# Fitting a helical minibinder to a TetR/AcrR regulator

How can a small protein grip a surface where opposite charges sit side by side and little is greasy? That is the problem posed by this site on a TetR/AcrR family transcriptional regulator from Paracoccus.

Target sequence: MISTAPQSGRPRRTDPDAALETAMKLFWAEGYDGASVARLSQAMGVPKASLYRDHGDKRGLFMAAIDRYARLRVPAVLRVLERPGPPAKVLEGFLLAVIDLGTADPRTPGCLVACVLAEAAGADLGLRQEFRRRLHQMDDAILTCLRRFPPGTLATAPEALAPVVAATARGLMTQARAGEKPIALQSVARTAAMLWCNDPSPSRE

Starting binder, 71 residues: MDPFLSPRERERARRARDRDEQEMIEDIVKMAEAASPGGTMSPADAEALRERIRGMSIEERREYVRELMAA

A model of the two together, with the target as the first chain:
Amino acid sequence: MISTAPQSGRPRRTDPDAALETAMKLFWAEGYDGASVARLSQAMGVPKASLYRDHGDKRGLFMAAIDRYARLRVPAVLRVLERPGPPAKVLEGFLLAVIDLGTADPRTPGCLVACVLAEAAGADLGLRQEFRRRLHQMDDAILTCLRRFPPGTLATAPEALAPVVAATARGLMTQARAGEKPIALQSVARTAAMLWCNDPSPSRE
Amino acid sequence: MDPFLSPRERERARRARDRDEQEMIEDIVKMAEAASPGGTMSPADAEALRERIRGMSIEERREYVRELMAA
Repeated sequence: MISTAPQSGRPRRTDPDAALETAMKLFWAEGYDGASVARLSQAMGVPKASLYRDHGDKRGLFMAAIDRYARLRVPAVLRVLERPGPPAKVLEGFLLAVIDLGTADPRTPGCLVACVLAEAAGADLGLRQEFRRRLHQMDDAILTCLRRFPPGTLATAPEALAPVVAATARGLMTQARAGEKPIALQSVARTAAMLWCNDPSPSRE
Repeated sequence: MDPFLSPRERERARRARDRDEQEMIEDIVKMAEAASPGGTMSPADAEALRERIRGMSIEERREYVRELMAA
């Protein structure tokens, strides 16, 4: 090879970080079963041999994509749960962040975890275990958030409410996956947040 | 198999996973063929190799790929 320091060596087709981002988006758009190794290799700009060496198989690459999604997309949503303010505003804000993630790009609707991993998990014990682990992480973050609020401000105990909040977030992601418009999803988020929190002066009769 | 999938959904998922498996086996065979003297492999040798790869775990296949790339 005659590449030198001014040329910084031989040009690479893609950097590994960008390749994994591309794989993540393809899985997100097409589903696990819909994203073939050939299509992944071509989109990522890496030979199939390198894909097999570095990730084992399509399943290993998918696990890396899930990890990337959890590291780079999910934290912005979880940080909303840490905001100060009344529980209704915090929980509505959380659901709005969920909706934004699921609708930000129509080419990748919904959630890589709640939609794509969930579907793939039906036929694979290892993916099912990964799905369960990711669900527990979200549930724990929500529970930690709910436990911050004073007694009596939530409609029920944090331990009972956290699964309901989590199930609602996943339902919104499913609707986003189906192409539901953000405005309709946002209406669900507002209603849910109101129902979950006690009104300290409910003179609305 | 997810017990809540319809029979049609279960069959579709199974076919997709079978295609992924077969694609991987054929890709490895092609790598081995390219690494062989002359860049070809007889049909009989290729079929024997497919059977060998089918019997490998994923980690064994990964190691085999690594060996082929080092050749």

On the target, acidic D33 and D57 mingle with basic K48, R53 and K58, while A49 and Y52 offer some nonpolar surface. Each substitution below is in the binder, and each candidate is built from, and compared with, the best design so far. All structures and binding effects here are computed predictions, and none has been measured.

## The faces of helices 1 and 3

Q: Does D2K+A16K+M24W weaken predicted binding?

A: Yes, greatly. Binder position 2 stops brushing target R128, and K16 rests on target D33 as alanine does. W24 keeps methionine's contacts with target Y52 and D57 and hydrogen-bonds to the G56 backbone. Binder R62, however, loses its bonds to the backbone of target R53 and D54, perhaps disturbed by the bulky ring.

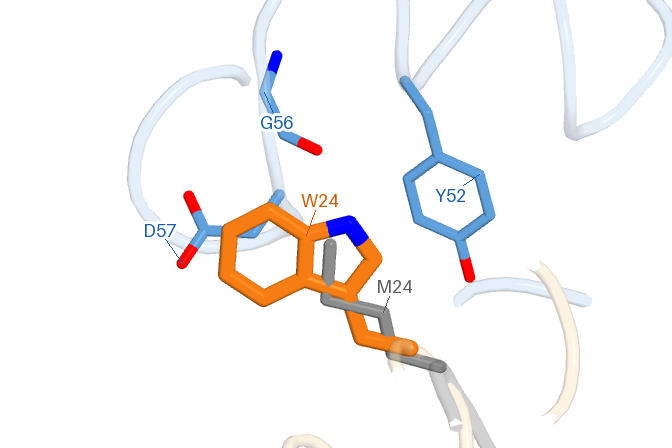
M24W beside target Y52, G56 and D57, with the old side chain gray, the new one orange and target residues blue. Dashes in these pictures mark polar contacts in a single prediction; the text goes by what most predictions agree on, which may be fewer bonds.

Q: Where does A13Y+V65F belong: stronger binder, weaker binder or no change?

A: Much weaker, by prediction, with no reliable bound structure. Originally, binder A13 grazes target D33 and binder V65 leans on target Y52. Either new ring may be too large for its space.

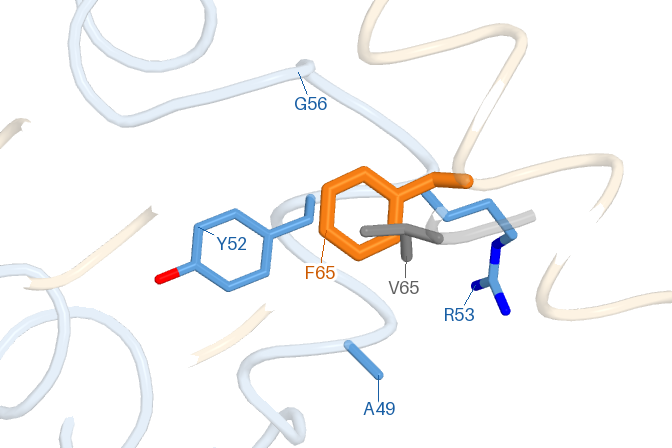
V65F with target A49, Y52, R53 and G56.

Q: Is the binder expected to be worse after M1L+E63A+M69F?

A: No, about the same, so the starting design stays. Neither L1 nor A63 holds on to the target, and F69 covers target A49 and R53 as methionine does. Binder R62 trades its backbone bonds for a salt bridge to target D57.

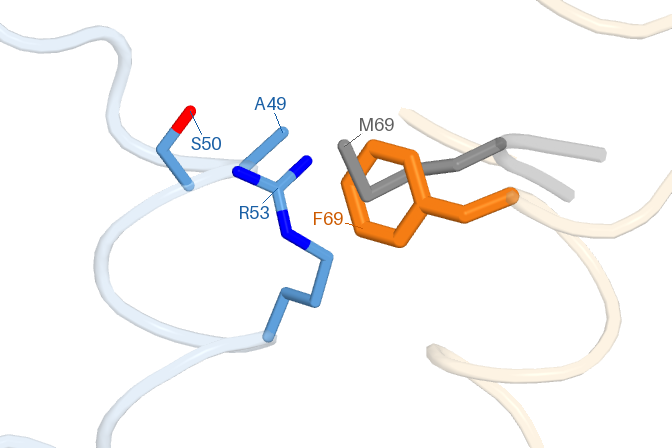
M69F with target A49, S50 and R53.

Q: Does D20E+D27M+R62M weaken modelled binding?

A: Yes, severely, and the binder can no longer be placed with confidence. In the starting design, binder D20 pairs with target K58, D27 with target K48 and Y52, and R62 with the target backbone. Methionine cannot replace those polar bonds, and glutamate may overreach.

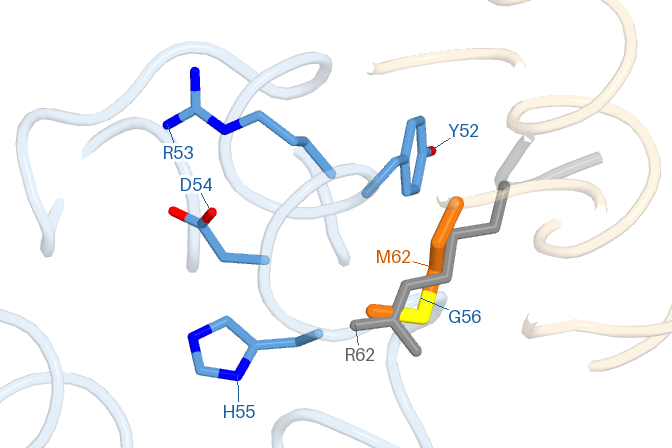
R62M with target Y52, R53, D54, H55 and G56.

## The patch at target A49 and R53

Q: Stronger, weaker or unchanged: which bin takes I58T+M69F?

A: Stronger, in the prediction, and this becomes the best design so far. Binder I58 lies against target G56 and D57, whereas the smaller T58 only skims D57. F69 again covers target A49 and R53. Binder R62 gives up its backbone bonds, while binder R19 and E23 gain bonds to the backbone of target D33 and V37, respectively. Since M69F brings no gain in its earlier combination, threonine may help the binder settle differently.

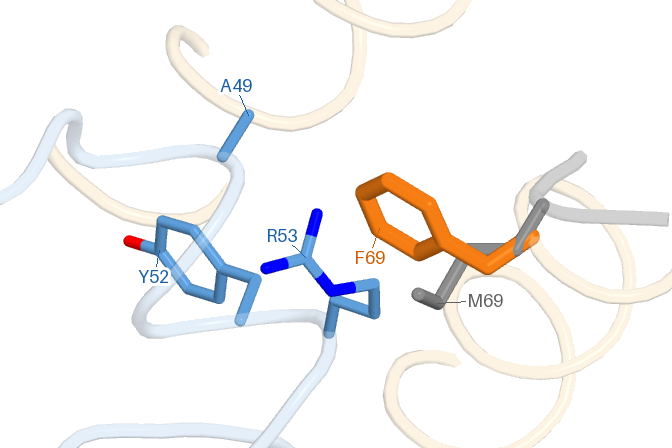
M69F with target A49, Y52 and R53, the old binder overlaid on the new pose.

Q: Does A13R+M31K+F69Q make a worse predicted binder than the best design so far?

A: Yes, it does. R13 gains a salt bridge to target E119, but the binder shifts. K31 loses methionine's contact with target Y52 and scarcely reaches A49, and Q69 keeps only target R53. Polar side chains probably suit this nonpolar patch poorly.

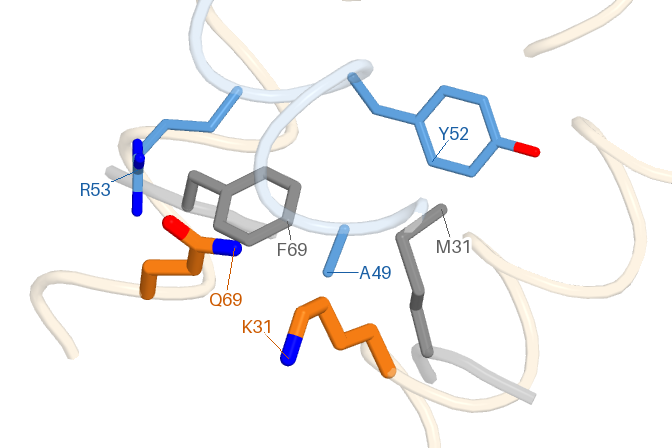
F69Q and M31K with target A49, Y52 and R53.

## The polar rim and its neighbours

Q: Is R17Q+E23A+R62N predicted to weaken binding?

A: Yes, it is. Q17 draws back from target A123. A23 loses glutamate's salt bridge to target K48 and its bonds to the V37 and A38 backbone. N62 offers target D57 a hydrogen bond in place of arginine's salt bridge. The lost charge pairs are a likely cause.

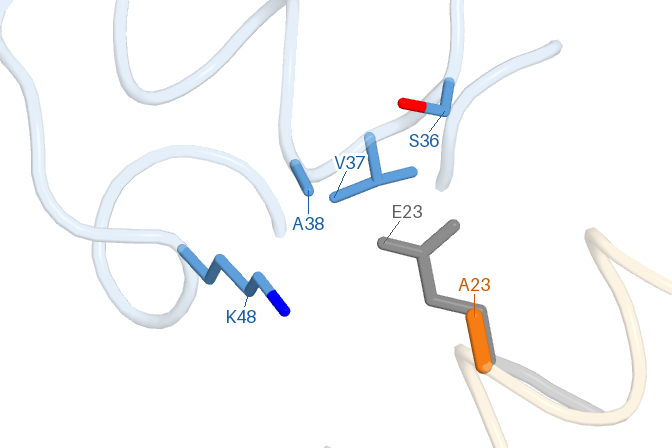
E23A with target S36, V37, A38 and K48.

Q: Does R62M+F69I sort as stronger, weaker or no change?

A: Weaker, as modelled. M62 abandons the salt bridge to target D57 and lies along D54, H55 and G56, while the smaller I69 lets go of target A49. The binder shifts, and its R19 and E23 lose their recently gained backbone bonds.

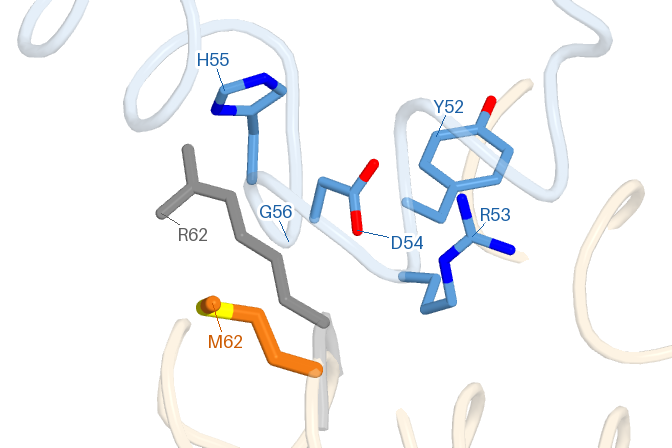
R62M with target Y52 through G56, the old binder overlaid on the new pose.

Q: Is predicted binding worse after M24E+K30A+G55R?

A: No, it is better, and all three are carried forward. Binder positions 30 and 55 make no lasting target contact before or after. E24 gives up methionine's packing on target Y52 and D57 and puts a negative charge near D57. The contacts do not explain this gain.

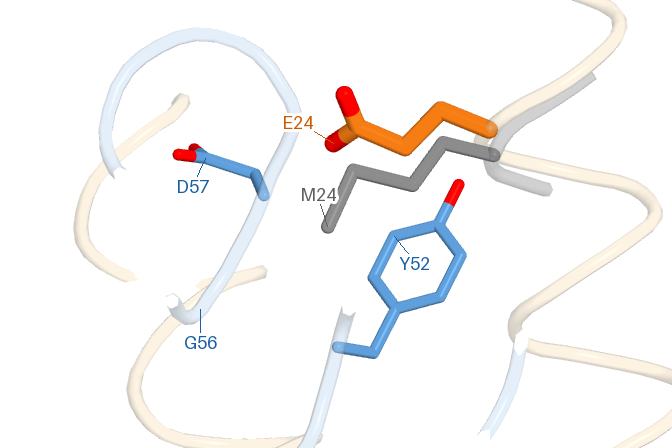
M24E with target Y52, G56 and D57.

Q: Does A13S+E21D+M31I weaken computed binding?

A: No, it strengthens it, giving a new best design so far. S13 hydrogen-bonds to target D33, which alanine only grazes. Binder position 21 stays out of contact, and I31 keeps methionine's nonpolar contacts with target A49 and Y52. Binder R62 also gains a bond to the target H55 backbone. The new hydrogen bonds may help, though no single substitution can be credited.

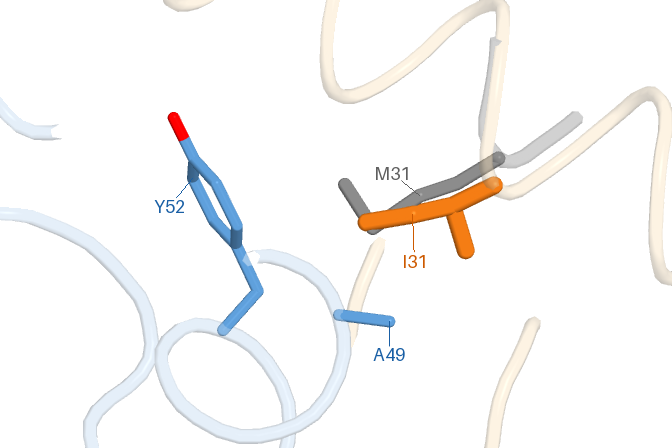
M31I with target A49 and Y52.

Q: Which bin fits A16H+R19F+E23F: stronger, weaker or unchanged?

A: Far weaker, by prediction, and no trustworthy pose emerges. Histidine may crowd target D33, where binder A16 rests. Phenylalanine side chains cannot reproduce the bond from binder R19 to the target D33 backbone, or the polar links from binder E23 to target V37, A38 and K48.

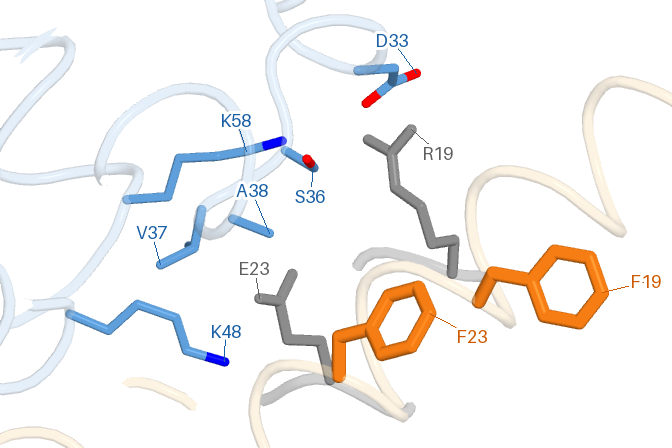
E23F and R19F with target D33, S36, V37, A38, K48 and K58.

Q: Is the binder expected to be worse after A16H+T58W+R62Y?

A: Yes, much worse. H16 still touches target D33, and W58 reaches further than threonine, contacting target R59 and hydrogen-bonding to D57. But Y62 merely lies on target G56, without arginine's bonds to H55 and D57, and binder D20 loses its packing on target K58. Added bulk seems a poor trade for polar pairing.

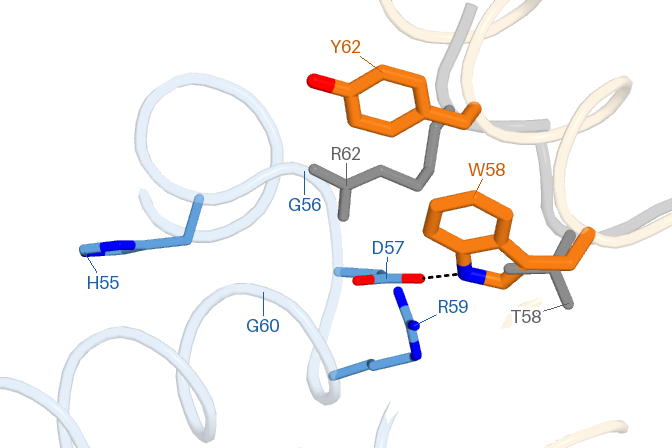
R62Y and T58W with target H55, G56, D57, R59 and G60.

Q: Does E23R+R62Q weaken predicted binding?

A: Yes, sharply. R23 loses all of glutamate's contacts and only brushes target S36, plausibly repelled by target K48. Q62 hydrogen-bonds to target D57 but cannot form a salt bridge, and the binder shifts.

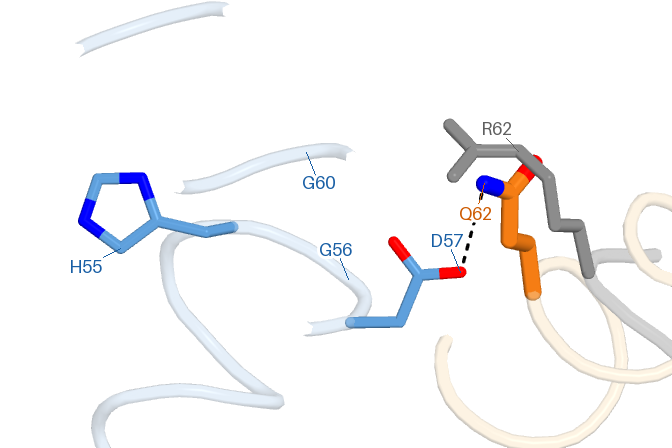
R62Q with target H55, G56, D57 and G60.

## Target Y52 and its flanks

Q: How does M1L+F69M sort: stronger, weaker or no change?

A: Much weaker, as computed. Binder position 1 loses only a faint touch on target G122. By now binder F69 contacts target Y52 as well as A49 and R53, and methionine fails to keep Y52. Binder R62 also loses its bond to target H55. M1L appears earlier in a neutral candidate, so the missing ring is the likelier cause.

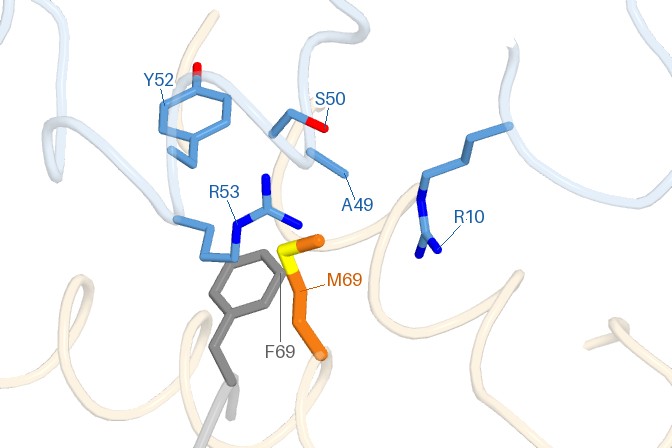
F69M with target R10, A49, S50, Y52 and R53.

Q: Does D27F+I31M+F69D leave a worse predicted binder?

A: Yes, far worse, with no dependable placement. F27 cannot make aspartate's bonds to target K48 and Y52, and D69 replaces a ring with a charge beside target A49 and Y52. Methionine at binder position 31 serves in earlier designs, making it the least likely culprit.

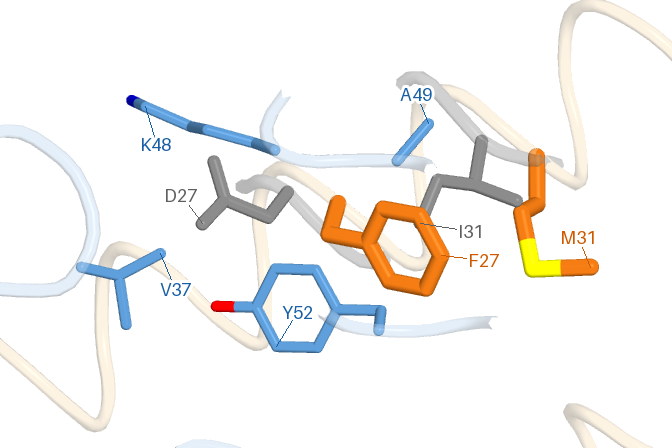
D27F and I31M with target V37, K48, A49 and Y52.

Q: Is E23G+R62Q expected to weaken binding?

A: Yes, it is. G23 loses glutamate's hold on target V37, A38 and K48, and Q62 keeps just a hydrogen bond to target D57, although binder E24 now touches target Y52. The loss is smaller than with E23R+R62Q, which differs only at position 23. A long, positive side chain there appears to cost more than none.

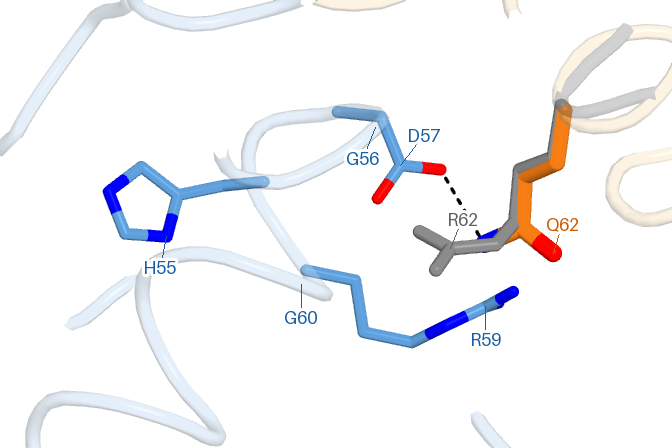
R62Q with target H55, G56, D57, R59 and G60.

## What this target wants

The best design overall carries A13S+M24E+E21D+K30A+M31I+G55R+I58T+M69F. It is predicted to bind far better than the starting design, with a confidently modelled interface.

Final binder: MDPFLSPRERERSRRARDRDDQEEIEDIVAIAEAASPGGTMSPADAEALRERIRRMSTEERREYVRELFAA

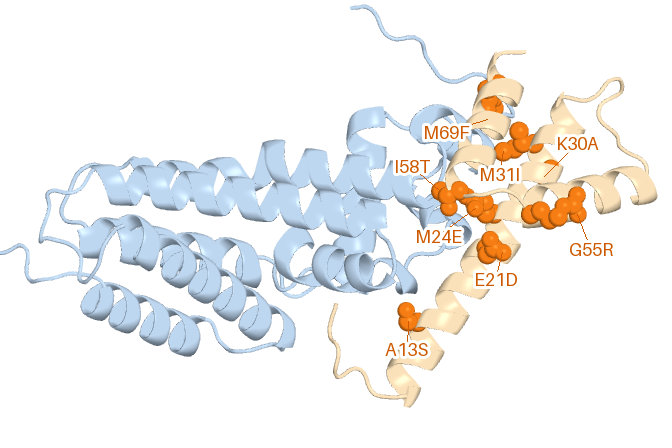
The final complex, with the target pale blue, the binder pale orange and side chains that differ from the start as orange spheres.

The predictions favor a nonpolar patch surrounded by matched charges, though most of the evidence comes from combined substitutions. Binder I31, V65 and F69 together cover target A49, Y52 and R53, with a ring preferred at 69 in the final setting.

On helix 1, they favor acidic side chains: binder D20 for target K58, E23 for target K48 and the V37 and A38 backbone, and D27 for target K48 and Y52. Target D33 is met by the binder's small S13 and A16, with binder R19 bonding to its backbone. On helix 3, they favor a modest side chain at 58 and arginine at 62, which links target H55 and D57.

The predictions argue against added bulk at binder positions 13, 16, 24, 58 and 65, polar side chains at 31 and 69, and loss of charge at 23, 27 or 62. Above all, they disfavor reversing the charge at 23.